User: The target is an RNA polymerase sigma factor 70 region 4 type 2 domain-containing protein from Oscillospiraceae.

Target sequence: MTLEEKKNKLRKYAIAIDRLARKCREADRWDSMAEGTGGIVQAGRRRGEPDVIKETAIAVRQECEQLASEANDLRRELVTALDQVSDDERRELLERKYLEGKSNAQLSAEYGVCERTVRRRLGTAIRDLDRFSEYFMG

Starting minibinder, 66 residues: ESDSELLFEFMDELFRAVDEFRETGDLGAPLRIPPELAAALSPEARERADLFLEIARREIRRARRR

The two are predicted to dock like this:
């Protein structure tokens, strides 16, 4: 497995949780709209007409649930894959970066090293993944 | 009442806390799953609550960046 392929696998959870976050904010906005409509008189005036706001809120909520299921699956896969990394320092670095979603700047501050050193440590840890974790063996 | 309703109510509470932090700079108590909610949720729904909590924590971290 190439270095870029390893990085793509590591990023899957981060991409999924970002998508979920955007959808959850959308669900919150639509639910607020639907709740406000429910408080407005004549919400039932149009009998037989679909309530587009409520139908949309339900649909967005369903998308949110689907994305949550996908993100949970990807999180479990990543946790299992990283648990196979025997080097504690490399495992923790990858967990902070790819499970917790910390930026290189945040990692730099936490480890007391410059971002260039963070990038170098990440690169080393990523290159060696196929020695430790079957998820990255290719 | 249902897991979905409980999860959604929790998500709304998390976003209100994040939005309040963005406006005031003060989070108050750390974000967490209330014990009574954890007890009420199925294991699958508990995993989803953990994701919503992580989303809120990521938003807090982004807001603190400057």

What does the site look like?

Model: It is mostly helical. The target's Tyr13, Ile17, Leu20, Ala21, Cys24 and Ala68 form a largely nonpolar patch, bordered by charged residues such as Asp18, Arg25, Asp28 and Arg61. The binder meets it with helices 1 and 3. All structures and binding effects here are inferred by computation, not observed.

User: What does F8A/R22Y/R48V do in the first round?

Model: The predicted effect is strongly negative. In the parent, meaning the best design so far, Phe8 rests against target Arg61, Arg48 against target Ala68, and Arg22 near the like-charged target Arg25. The variant cannot be placed reliably, and no single change can be blamed. The starting design remains the parent.

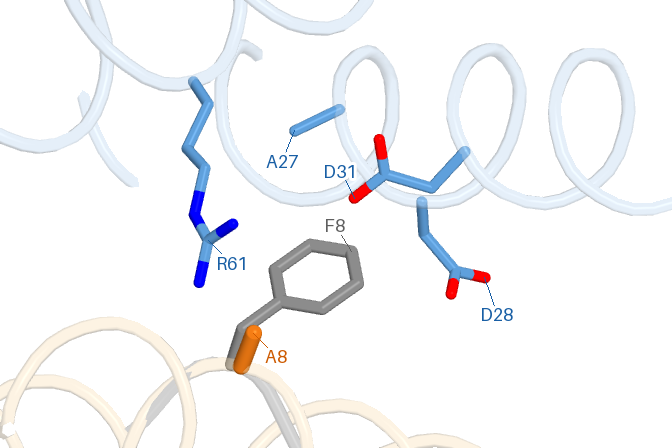
F8A on the parent's pose near target Ala27, Asp28, Asp31 and Arg61, with the old side chain gray, the new one orange and target residues blue. Throughout, dashed lines are the polar contacts of just the one model drawn; the text follows the consensus of the predictions, so the two can differ.

User: What about E59G?

Model: It has a large negative predicted effect. The parent's Glu59, on helix 3, forms a salt bridge with target Arg25. Glycine cannot form that bridge and may also loosen the helix; no dependable binding arrangement emerges.

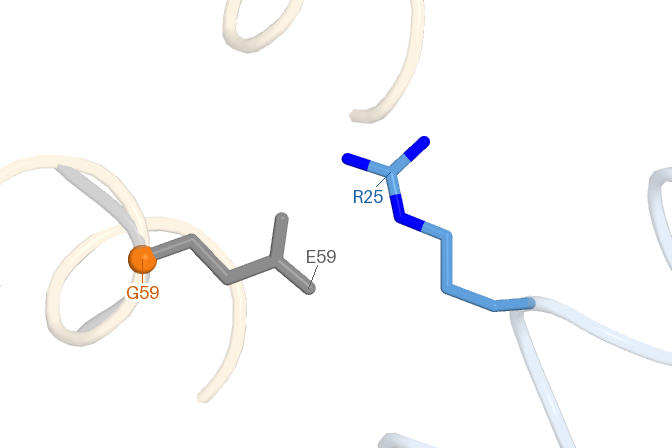
E59G overlaid on the parent's pose, beside target Arg25.

User: And E59W?

Model: Again the predicted effect is strongly negative, with the binder's placement uncertain. A broad aromatic surface apparently cannot substitute for the carboxylate facing target Arg25.

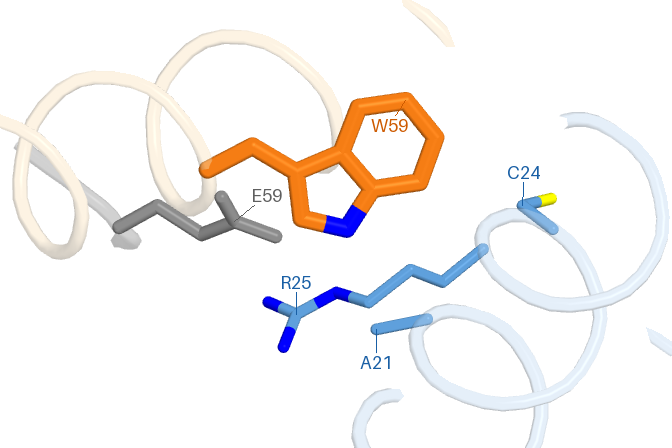
E59W with target Ala21, Cys24 and Arg25.

User: How does E59R fare?

Model: The prediction is strongly negative. Arginine would put a positive charge beside target Arg25, plausibly turning attraction into repulsion, though there is no trustworthy pose to inspect.

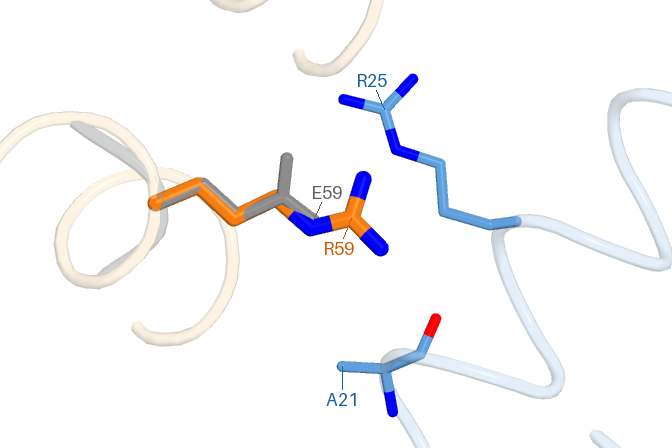
E59R on the parent's pose, near target Ala21 and Arg25.

User: And E59K?

Model: Lysine's predicted effect is also strongly negative, and its pose unresolved. Tiny, aromatic and positive replacements all give up the bridge to target Arg25, which suggests that this loss is the shared cause. The parent keeps Glu59.

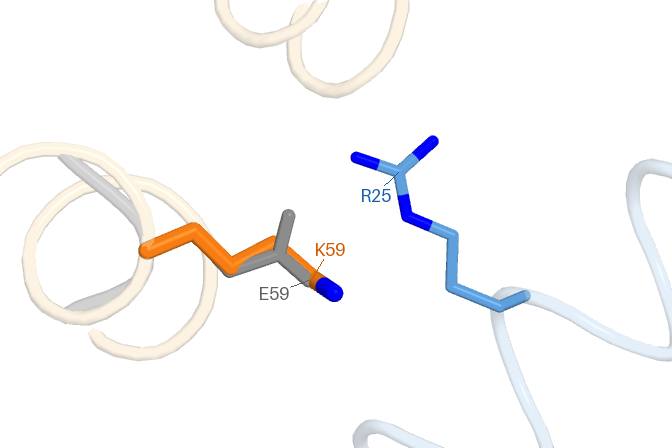
E59K on the parent's pose, next to target Arg25.

User: What happens with E54D/R61W/R62H?

Model: The predicted effect is neutral, so the parent stays. On helix 3, Asp54 keeps glutamate's contact with target Ile17 and adds a hydrogen bond to target Tyr13. Binder Trp61 trades a hydrogen bond to the target's Glu100 backbone for contacts with its Lys102 and Gln106. Binder His62 loses the salt bridge to target Asp18 and only grazes target Gly101. Gains and losses may cancel.

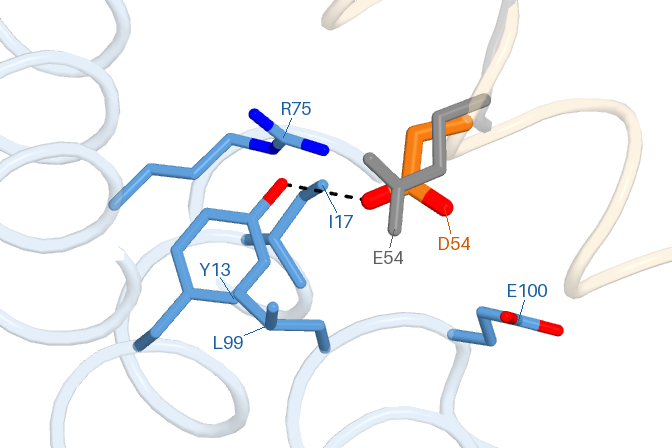
E54D among target Tyr13, Ile17, Arg75, Leu99 and Glu100.

User: What does D12K do?

Model: Its predicted effect is positive, and this variant becomes the parent. Asp12, on helix 1, sits close to the like-charged target Asp28, whereas lysine forms salt bridges with target Asp31 and Glu35. Matching this acidic patch probably explains the gain. Elsewhere, binder Arg48 gains a bridge to target Glu65, while binder Ser4 loses its hydrogen bond to that residue.

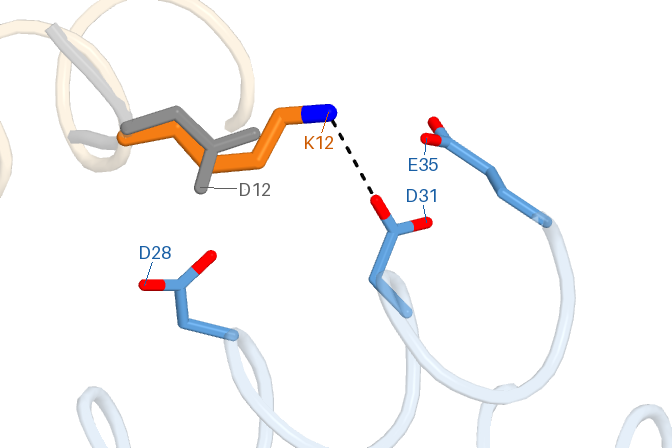
D12K with target Asp28, Asp31 and Glu35.

User: How about R65D?

Model: The prediction is essentially neutral, and the change is not kept. Arg65, in a binder loop, only brushes target Ser103 and Gln106. Aspartate hydrogen-bonds to that Gln106, while binder Glu9 comes near the like-charged target Glu35. This loop position seems peripheral.

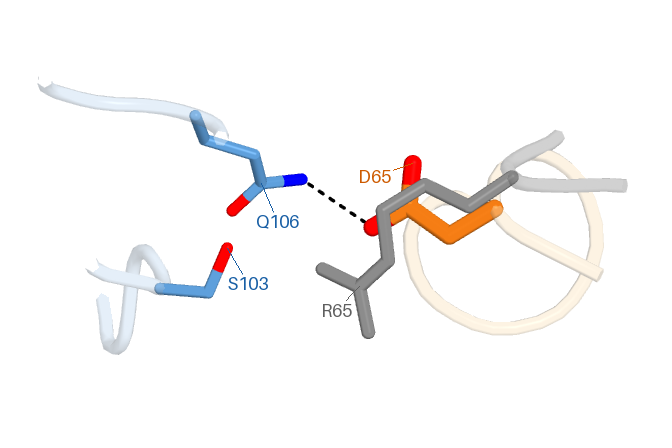
R65D beside target Ser103 and Gln106.

User: What comes of F15L/R48I/I55M?

Model: Together they have a positive predicted effect, and all three join Lys12 in the parent. On helix 1, Leu15 covers target Cys24, Arg25 and Asp28, as phenylalanine does. On helix 3, Ile48 gives up arginine's polar bonds to target Glu65 and Asn72 and lies against target Ala68 and Asn72. Binder Met55 retains target Ile17, Leu20 and Ala21 and also reaches Cys24. Binder Ser4 regains its bond to target Glu65. A better nonpolar fit is plausible, but the credit cannot be divided.

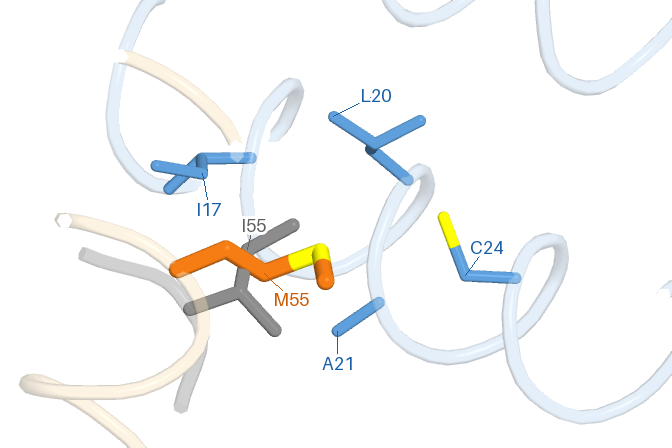
I55M with target Ile17, Leu20, Ala21 and Cys24.

User: And K12I/L15V/D19G?

Model: This round's predicted effect is strongly negative. Helix 1 loses the salt bridges from Lys12 to target Asp31 and Glu35, and from Asp19 to target Arg25. The binder sits differently, with its Ile12 on target Met33 and its Val15 on target Ile40, which its Gly19 just skims. The lost charge pairs may help position the helix, but the changes are not separated.

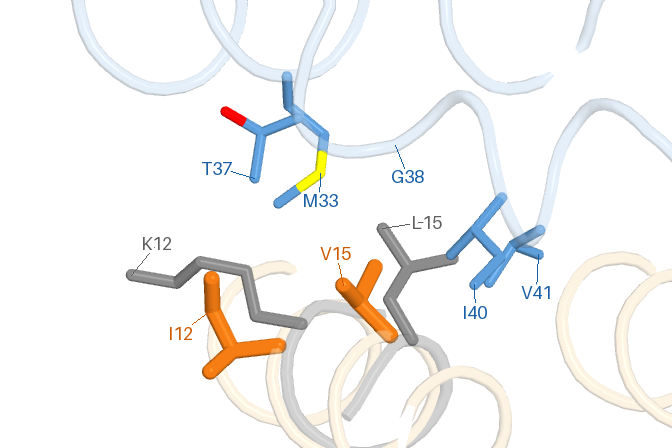
L15V and K12I near target Met33, Ile40 and Val41, with the parent laid onto the new pose.

User: What about K12S alone?

Model: The predicted effect is negative, so Lys12 stays. Serine hydrogen-bonds to target Asp28 but, being short and uncharged, cannot bridge to target Asp31 and Glu35. This suggests that lysine contributes attraction beyond merely removing the original aspartate's repulsion.

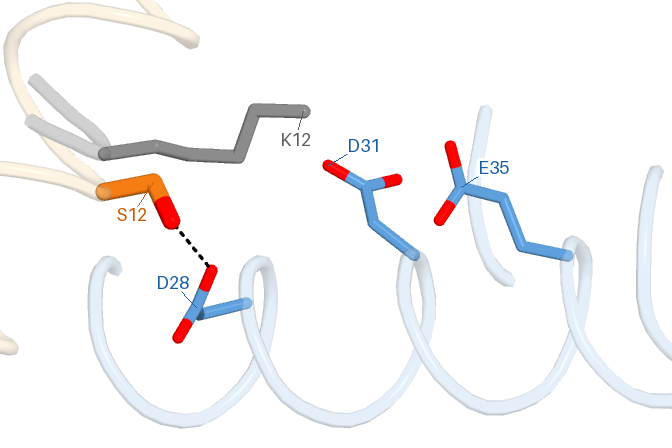
K12S with target Asp28, Asp31 and Glu35.

User: How does F8I turn out?

Model: A large negative effect is predicted. The parent's Phe8, on helix 1, lies against target Ala27, Asp31 and Arg61. Isoleucine instead meets target Cys24, Cys64 and Glu65 in a different binding arrangement. A shorter, branched side chain may be a poor substitute for the flat ring.

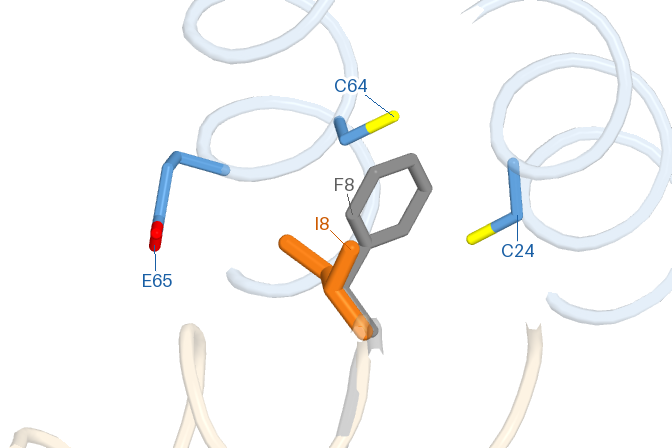
F8I near target Cys24, Cys64 and Glu65, with the parent laid onto the new pose.

User: And F8W?

Model: Here the predicted effect is neutral, and the parent keeps Phe8. Tryptophan preserves the contacts with target Ala27, Asp31 and Arg61. Taken with isoleucine, and the alanine in the first round's combination, this suggests a preference for an aromatic ring, with no benefit from a larger one.

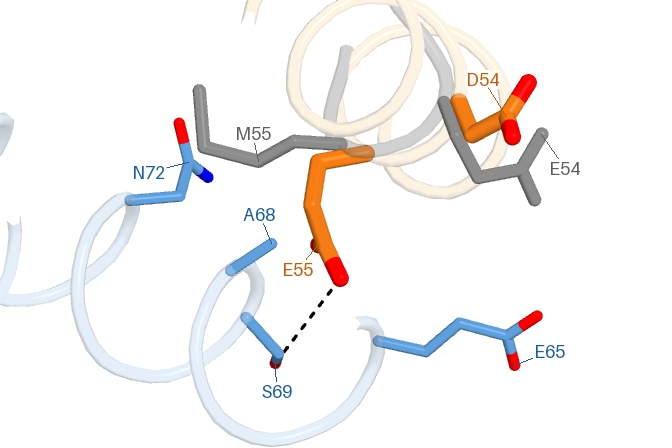
F8W with target Ala27, Asp28, Asp31 and Arg61.

User: What does K12D/E54D/M55E do, as a round that belongs between F8I and F8W and shares their parent?

Model: Its predicted effect is strongly negative. The binder is repositioned: its Asp12 leaves the acidic patch and grazes target Arg75, its Asp54 has no lasting partner in place of target Ile17, and its Glu55 leaves the nonpolar patch for target Ser69 and Asn72. Charge repulsion and the cost of burying a carboxylate are both plausible causes.

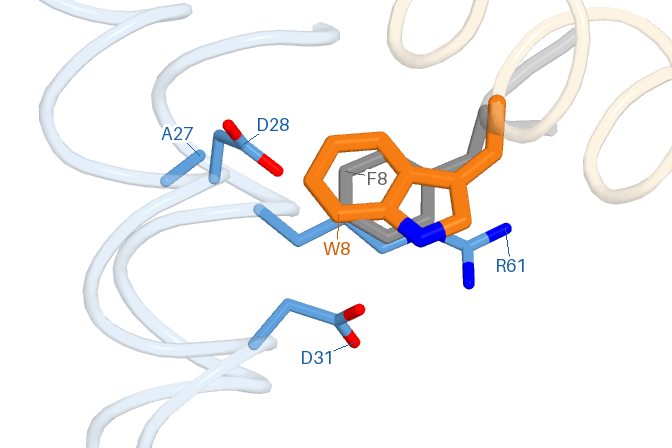
M55E and E54D near target Ser69 and Asn72, with the parent laid onto the new pose.

User: What about R16F?

Model: The prediction is strongly negative. Arg16, on helix 1, makes only glancing contact with target Asp28, yet the variant has no reliable placement. The contacts do not explain so large an effect.

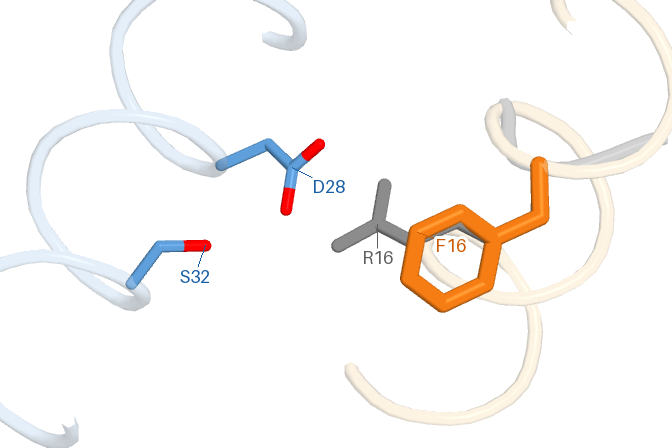
R16F on the parent's pose, near target Asp28 and Ser32.

User: How does E5Q/L15F/I48V fare?

Model: These changes have a large negative predicted effect. Gln5, on helix 1, replaces a salt bridge to target Arg61 with a hydrogen bond. Binder Phe15 touches target Ala21 instead of Asp28, and binder Val48 loses target Asn72 and scarcely reaches Ala68. The binder's Phe52, Glu54 and Arg58 also lose contacts, suggesting that helix 3 seats less well, though no change is isolated.

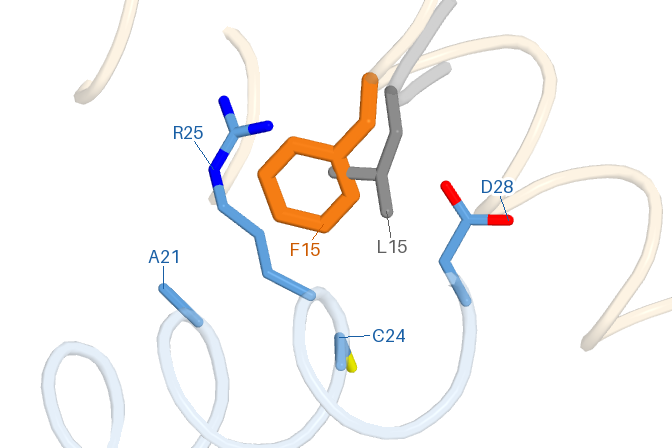
L15F with target Ala21, Cys24, Arg25 and Asp28.

User: And E5R/K12H/L51D?

Model: The predicted effect is strongly negative, so the parent stands. The pose shifts, and binder Arg5 lies against target Glu65 instead of bridging to target Arg61. Binder His12 hydrogen-bonds to target Asp28 without lysine's bridges. Binder Asp51 bonds to target Tyr13 and Arg75 but abandons leucine's packing with target Leu20, Ala68, Ala71 and Asn72. The new polar contacts apparently cannot offset the combined losses.

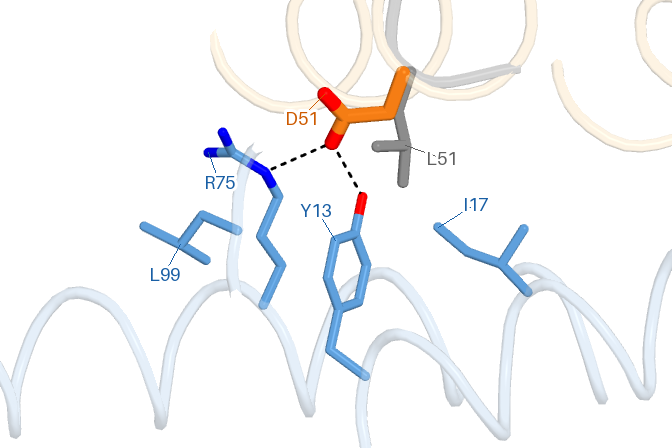
L51D near target Tyr13, Ile17, Arg75 and Leu99, with the parent laid onto the new pose.

User: Which design is best overall?

Model: The one carrying D12K/F15L/R48I/I55M. Its predicted effect relative to the start is strongly positive, and its interface is modelled with confidence.

Final sequence: ESDSELLFEFMKELLRAVDEFRETGDLGAPLRIPPELAAALSPEAREIADLFLEMARREIRRARRR

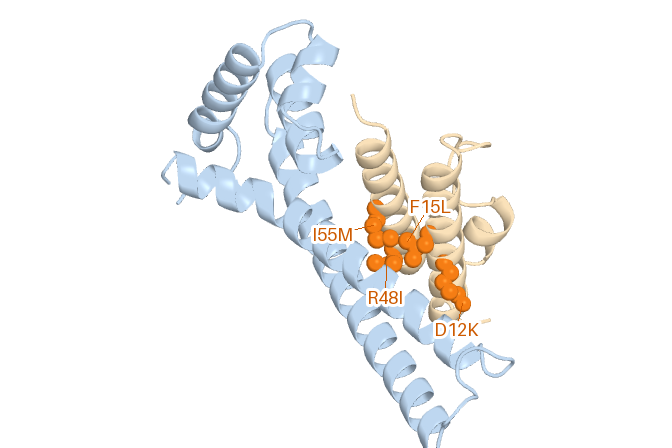
The final complex, with the target pale blue, the binder pale orange and side chains that differ from the start as orange spheres.

User: What does this target want from a binder?

Model: The predictions favor a nonpolar center with matched charges around it. Single changes support an aromatic ring at binder position 8, lysine at 12 facing target Asp31 and Glu35, and glutamate at 59 facing target Arg25. They also favor keeping binder Arg16, for unclear reasons.

With less certainty about each residue, combined changes favor the binder's Leu15, Ile48, Leu51 and Met55 over the nonpolar patch, and its Glu5 and Asp19 opposite target Arg61 and Arg25, respectively.

The predictions disfavor acids facing the acidic or nonpolar patches, losing the ring at binder position 8, and giving up the salt bridges at binder positions 12 and 59.